A protein surface crowded with carboxylates is hard to cover, because each buried charge gives up water and needs a polar partner in return. The site considered here mixes glutamates and aspartates with amides and nonpolar side chains, spread over helices and loops. It belongs to a Rhizophagus protein provisionally annotated as CGG triplet repeat-binding protein 1, whose partial sequence may represent one domain.

Target sequence: MLKRKRNYKNVSVYIRCNEYEDIFRVDDKVLFCNYCNVSVEWRQKSTVDNHCNSQKHISNMESHEEQNKAQQLTLVSTQVAADLKKQVIEDLIEAFAIADIPLEKVNSLFPFFKKHVKNGGSIPQALTLRQIYLPNVFERYH

Starting antibody Fv: VH: QVQLVQSGAEVKKPGASVKVSCKAFGYIFTDYNIHWVRQAPGQGLEWVGWIRTKNGETNYAQKFQGRVTMTRDTSISTAYMELSRLRSDDTAVYYCARRFPGSLAFGIWGQGTMVTVSS VL: DIQMTQSPSSVSASVGDRVTIACRASESISNRLNWYQQRPGKAPQLLIYAASRLHSGVPSRFSGSGSGTDFTLTINSLQPEDFATYYCQQDYTIIRTFGGGTKLEIK

Predicted starting complex, target first:
Amino acid sequence: MLKRKRNYKNVSVYIRCNEYEDIFRVDDKVLFCNYCNVSVEWRQKSTVDNHCNSQKHISNMESHEEQNKAQQLTLVSTQVAADLKKQVIEDLIEAFAIADIPLEKVNSLFPFFKKHVKNGGSIPQALTLRQIYLPNVFERYH
Amino acid sequence: QVQLVQSGAEVKKPGASVKVSCKAFGYIFTDYNIHWVRQAPGQGLEWVGWIRTKNGETNYAQKFQGRVTMTRDTSISTAYMELSRLRSDDTAVYYCARRFPGSLAFGIWGQGTMVTVSS
Amino acid sequence: DIQMTQSPSSVSASVGDRVTIACRASESISNRLNWYQQRPGKAPQLLIYAASRLHSGVPSRFSGSGSGTDFTLTINSLQPEDFATYYCQQDYTIIRTFGGGTKLEIK
Repeated sequence: MLKRKRNYKNVSVYIRCNEYEDIFRVDDKVLFCNYCNVSVEWRQKSTVDNHCNSQKHISNMESHEEQNKAQQLTLVSTQVAADLKKQVIEDLIEAFAIADIPLEKVNSLFPFFKKHVKNGGSIPQALTLRQIYLPNVFERYH
Repeated sequence: QVQLVQSGAEVKKPGASVKVSCKAFGYIFTDYNIHWVRQAPGQGLEWVGWIRTKNGETNYAQKFQGRVTMTRDTSISTAYMELSRLRSDDTAVYYCARRFPGSLAFGIWGQGTMVTVSS
Repeated sequence: DIQMTQSPSSVSASVGDRVTIACRASESISNRLNWYQQRPGKAPQLLIYAASRLHSGVPSRFSGSGSGTDFTLTINSLQPEDFATYYCQQDYTIIRTFGGGTKLEIK
């Protein structure tokens, strides 16, 4: 009794692609591996499976994840650093206001901040504090 | 760290619906699909379905077709599974899971959400 | 859907024993067979993928073999932490399916 494989004539490159989640894409009716940057013959599932089981493919998928982790970590670290810098600057302005210290006095403290204070080298001079950051501090108070 | 964090336990009456959330951390949410797997007390694992996070396309196990709806909100990196017309045999822990980069196997699992259906 | 049948449903063994768990698919799934370990009260954890490849951090006493329809998980020199339930799962089709599980108990 001949056993006919169901849907083999009806398999499209899009159906095949979907069987492998996000590992492949369809580009102009060609199945393309997102990790190896090569096309893969798709009509037989075994051909696609052999590609996925290859050492090069597995290594490329693992390398891609390591690159994404590094990129994601860099983006988060950059945004967190920028937010902390803004927060430090605004808190400094507020502290000077509370202590009734003229903002221009920060310039004479710059050597101390630069030498001994974490992120102190990133503190702007008084003019920049007044022009760019002071309005934000003032907005907190209405 | 890649992590999936699920919503808390739910107690529901028969006929109600439940919506479980799964929030992704530490990776680009739209790069990987989210699968849902349940486990009744003392029983085995049962695959419910999956959602393609990039476009919202879903695939459900036949047993759940017509009762389950999977959605996602890419702006908050969160997938949802809603099960309607609950019955007592829907009492289970519901897990979300994601493949690891090396295969389609589920390398990342949420902590599970207990859903109890009782009168 | 592809049905996955595990045997035995439970096995009793002692620390240091070699244990073999079988998984059978209702049709050929090539090597697209995964093994998971689940300790009581915990989410499953991936052990083996593609029938025989160890997931990162899995001890070398675990091994998998098989292709087509018949697969085995072998644990060499059983340790106390290995007493858990083991599930096979196919990812050959869009619709995933799990085996019924094998509970490994201390003798």

All structures and changes in binding were predicted by computation, and none was checked by measurement. The prefixes H: and L: mark the antibody's heavy and light chains, and unprefixed residues belong to the target. Numbering runs sequentially along each chain.

The first design carried H:G102L in CDR-H3, where glycine had only grazed I58 and M61. Predicted affinity rose, and this became the best design so far. Leucine rested against M61 and E62, probably burying nonpolar surface that glycine could not reach.

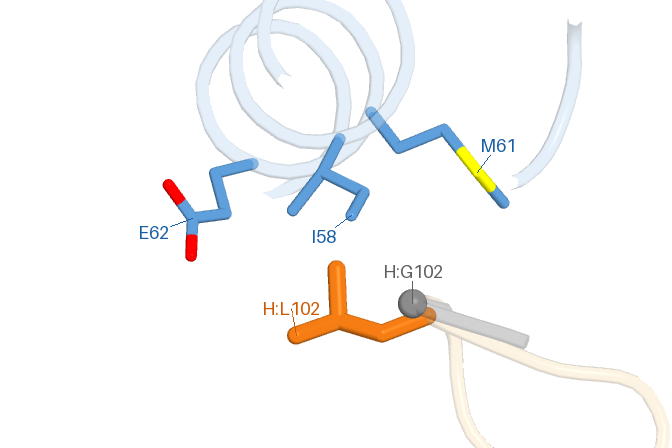
H:G102L beside I58, M61 and E62, with the old residue gray, the new one orange and the target's residues blue. In every panel, a dashed line is a polar contact in that particular model; the text follows the consensus of the predictions, so the two can differ.

H:L102V then shortened the leucine that lay against M61 and E62. Predicted affinity held level, and leucine stayed. Valine reached both residues, suggesting that either aliphatic side chain could cover this patch.

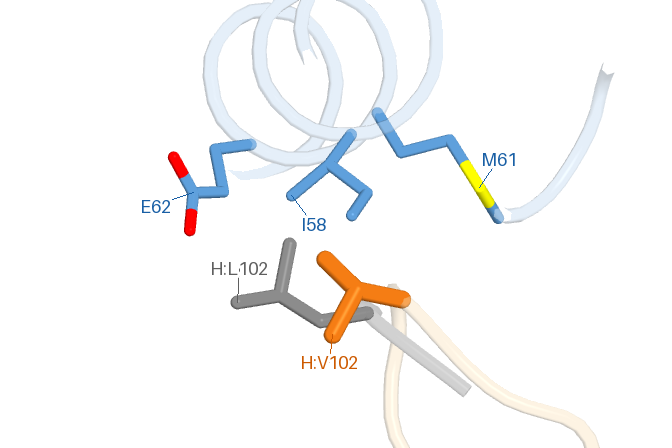
H:L102V beside I58, M61 and E62.

In CDR-H1, H:D31R reversed the charge of an aspartate on the fringe of D22 and N68. The swap made little difference to predicted affinity and was dropped. Arginine formed a hydrogen bond to N68 but no salt bridge, and may simply have replaced a bond to water.

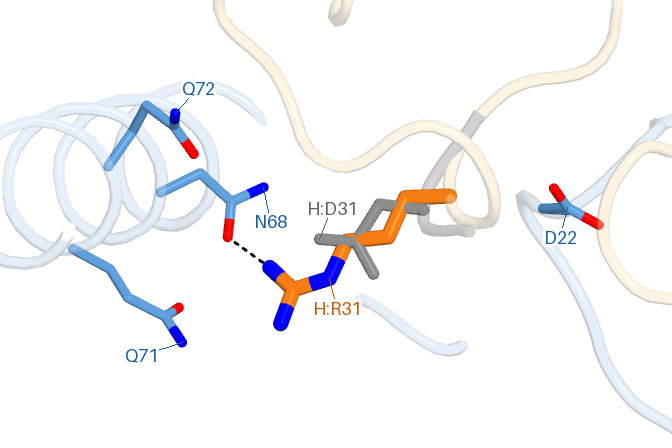
H:D31R with D22, N68, Q71 and Q72.

H:H35Y/L:Y92D replaced a histidine hydrogen-bonded to E21 and a tyrosine that held K45 through packing and a backbone hydrogen bond. Predicted affinity fell, so neither swap was kept. Those contacts survived, and L:D92 added a salt bridge to K45. Among other shifts, however, H:R99 lost its bonds to D22 and Y35. The bulkier H:Y35 may have disturbed that network, although the two swaps were not separated.

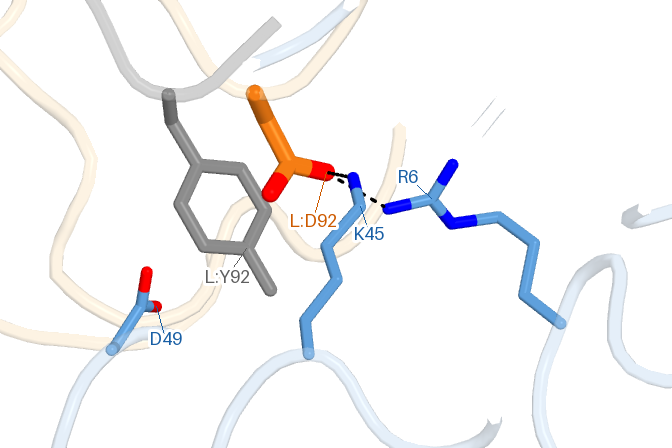
L:Y92D with R6, K45 and D49.

The next design, H:W50Y/H:L104E, altered a tryptophan lying against N18 and E21 and a leucine nestled among Y20, E21 and I23. Predicted affinity fell steeply, and the pair was discarded. H:Y50 scarcely reached N18, and H:R52 lost its hydrogen bonds to N18 and E21. H:E104 bonded to the E21 backbone but left I23 and brought two carboxylates together. Repulsion and lost packing plausibly both contributed.

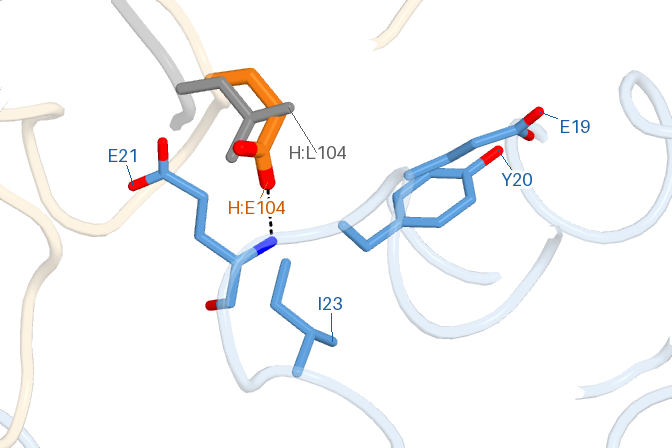
H:L104E among E19, Y20, E21 and I23.

H:Y32F removed the hydroxyl from a tyrosine hydrogen-bonded to E65. With predicted affinity about the same, tyrosine was retained. Phenylalanine made no lasting contact, so the original bond was apparently worth little.

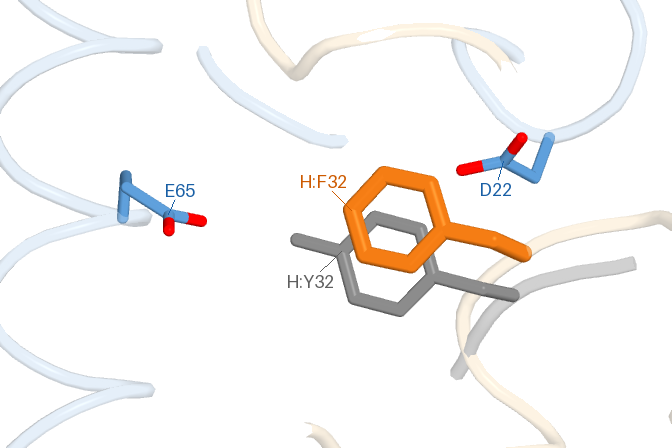
H:Y32F near D22 and E65.

H:L104I/L:Y92N changed the leucine against Y20, E21 and I23 together with the tyrosine against K45. Predicted affinity hardly moved, and the best design so far stood. Isoleucine preserved leucine's contacts, while asparagine lost the packing on K45 but kept the backbone hydrogen bond, which requires no particular side chain.

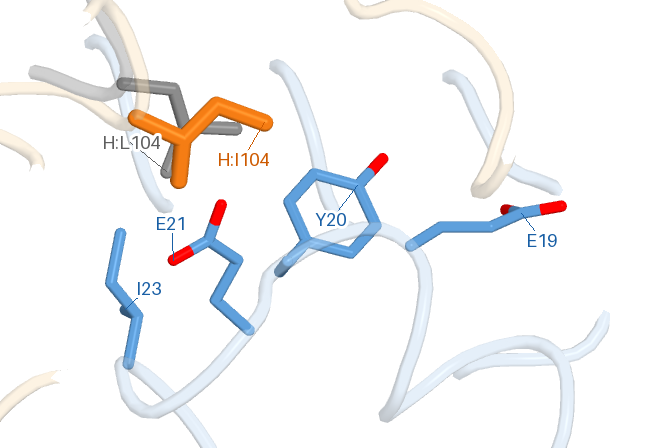
H:L104I among E19, Y20, E21 and I23.

H:R99Q neutralized the CDR-H3 arginine that formed a salt bridge with D22 and a hydrogen bond with Y35. A large fall in predicted affinity followed, and arginine stayed. The variant could not be placed reliably on the target, so its contacts were unknown. Shorter and uncharged, glutamine presumably could not anchor the loop in the same way.

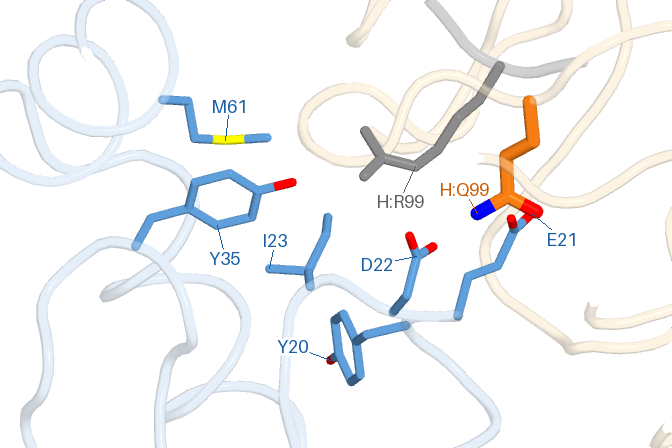
H:R99Q laid onto the earlier design's pose, with E21, D22, I23 and Y35.

H:G26H put a ring in place of a glycine that skimmed Q72 and V76. Predicted affinity was essentially unchanged, and the swap was set aside. Histidine only brushed Q72, evidently adding little buried surface.

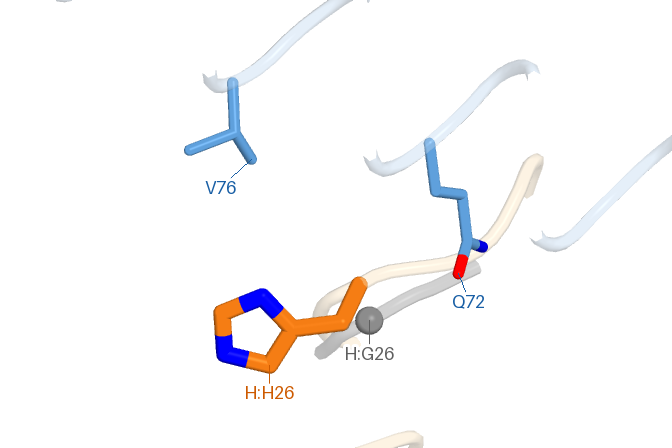
H:G26H near Q72 and V76.

H:I28H/H:N59Q exchanged an isoleucine lightly touching Q71 and Q72 and an asparagine lightly touching N18. The design roughly matched the best so far in predicted affinity and was not adopted. Neither new residue settled against the target, and there had probably been little to lose.

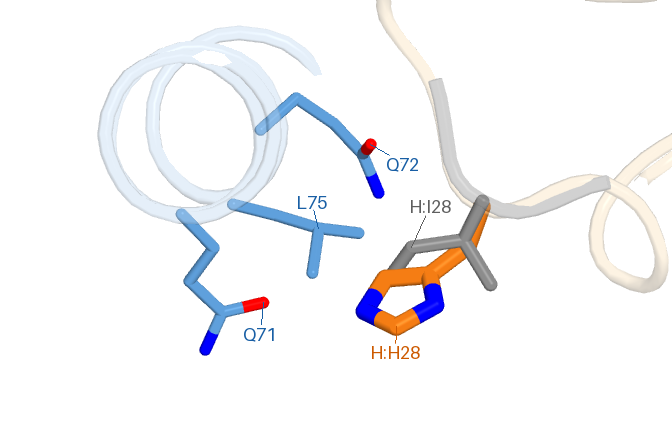
H:I28H near Q71, Q72 and L75.

Back in CDR-H3, H:P101Y replaced a proline resting on E65. Predicted affinity rose, and the swap joined H:G102L in the best design so far. Tyrosine lay across both E62 and E65, and H:H35 now packed against E21. A broad ring can cover the methylene groups of glutamates, which may have outweighed the loss of hydrogen bonds from H:Y32 and H:N33 and of the H:L102 contact with E62.

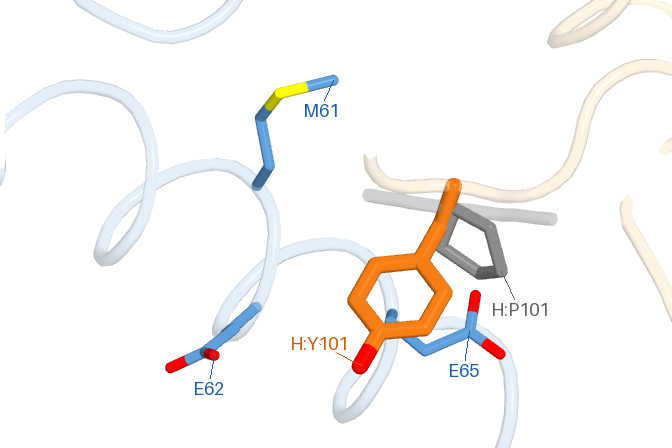
H:P101Y beside M61, E62 and E65.

H:N33D/H:Y101P charged an asparagine that lay against E21 and returned the tyrosine on E62 and E65 to proline. Predicted affinity fell, and the pair was rejected. Proline reached only E65, while aspartate sat close to the like charges of E21 and D22. Lost ring packing, repulsion or both could have been responsible.

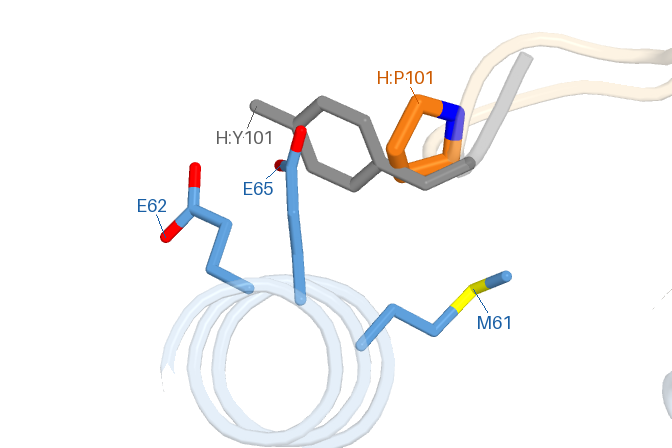
H:Y101P beside M61, E62 and E65.

H:N33D/L:R32Y combined the same swap beside E21 with replacement of a CDR-L1 arginine salt-bridged to D49. Predicted affinity rose, and both swaps were carried forward. Tyrosine packed against K45 and D49 and hydrogen-bonded to D49. H:D33, though still near like charges, made a backbone hydrogen bond to D22, and H:G26 gained one to N68. The added packing offered a plausible explanation, but neither swap was tested alone.

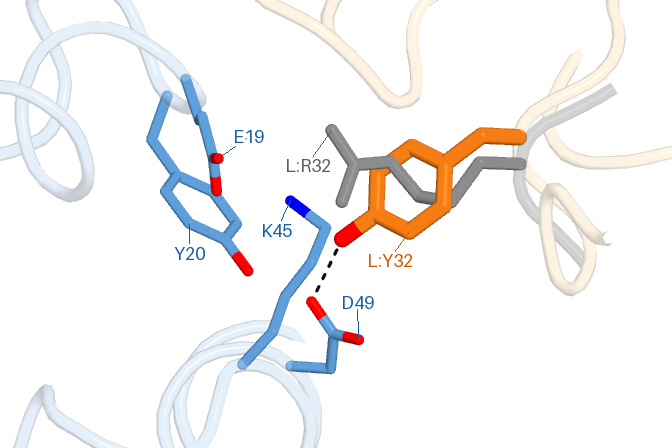
L:R32Y with E19, Y20, K45 and D49.

H:Y101T substituted a small polar residue for the ring spanning E62 and E65. The result was a fall in predicted affinity, so tyrosine remained. Threonine touched M61 and E65 and hydrogen-bonded to E65, while H:L102 regained E62 and H:G26 lost its bond to N68. As with proline, a compact residue seemed unable to match the ring's coverage.

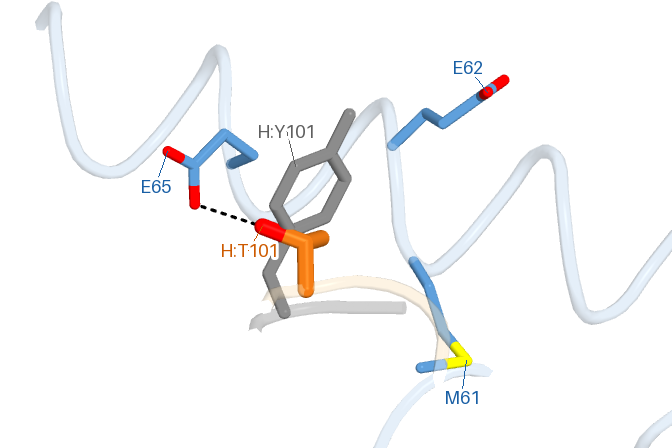
H:Y101T beside M61, E62 and E65.

H:Y27F trimmed a tyrosine in glancing contact with N68 and Q72. Predicted affinity stayed level, and the swap was not kept. Phenylalanine sat just as loosely, implying little role for the hydroxyl.

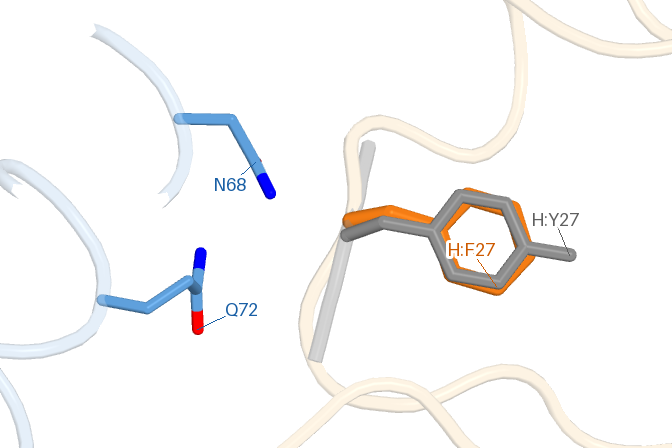
H:Y27F near N68 and Q72.

H:G26L/H:W50Y replaced the glycine whose backbone bonded to N68 and the tryptophan against N18. No clear change in predicted affinity resulted, and the best design so far stood. Leucine merely grazed Q72 and V76, tyrosine grazed N18, and H:D33, H:E57 and L:I94 also lost interactions. The contacts did not explain why these losses cost so little.

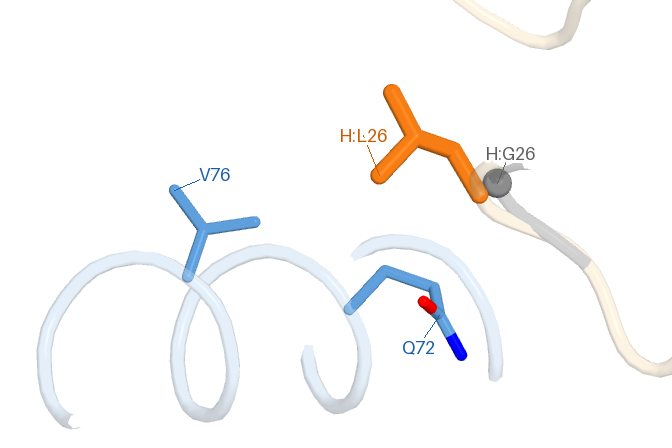
H:G26L near Q72 and V76.

The best design overall was H:N33D/H:P101Y/H:G102L/L:R32Y, with a confidently modelled interface and a predicted affinity far above that of the starting antibody.

Its sequence: VH: QVQLVQSGAEVKKPGASVKVSCKAFGYIFTDYDIHWVRQAPGQGLEWVGWIRTKNGETNYAQKFQGRVTMTRDTSISTAYMELSRLRSDDTAVYYCARRFYLSLAFGIWGQGTMVTVSS VL: DIQMTQSPSSVSASVGDRVTIACRASESISNYLNWYQQRPGKAPQLLIYAASRLHSGVPSRFSGSGSGTDFTLTINSLQPEDFATYYCQQDYTIIRTFGGGTKLEIK

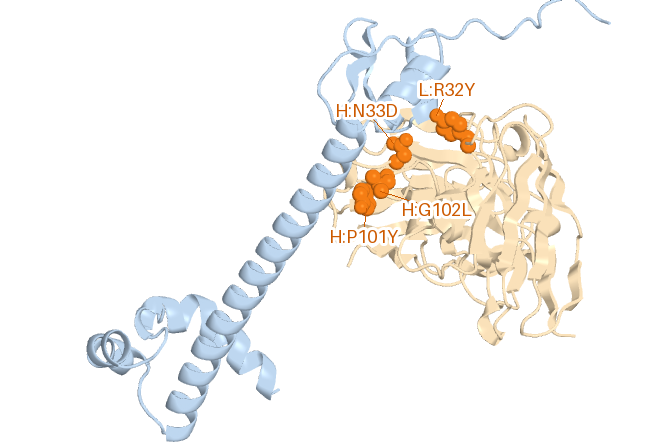
The final complex, with the target pale blue, the antibody pale orange and the side chains changed from the start as orange spheres.

The predictions favored a binder that met the acidic loop at E21 and D22 with polar partners and covered the neighboring helices with broad side chains. Arginine at heavy position 99, bonded to D22 and Y35, was the clearest requirement. H:H35, H:R52 and L:R96 surrounded E21, although the last two were never varied. Elsewhere in CDR-H3, the preferred residues were tyrosine at 101 against E62 and E65, leucine or valine at 102 near M61, and leucine or isoleucine at 104 against Y20 and E21. L:Y32, against K45 and D49, was favored in combination with H:D33.

The same predictions argued against neutralizing H:R99 or shrinking H:Y101 and, on the weaker evidence of paired swaps, against enlarging H:H35 or making H:L104 acidic. Charge alone was a poor guide, since H:D33 was accommodated beside carboxylates and an extra arginine at heavy position 31 brought no gain. Swaps along the rim, from N68 to V76, did little for predicted affinity.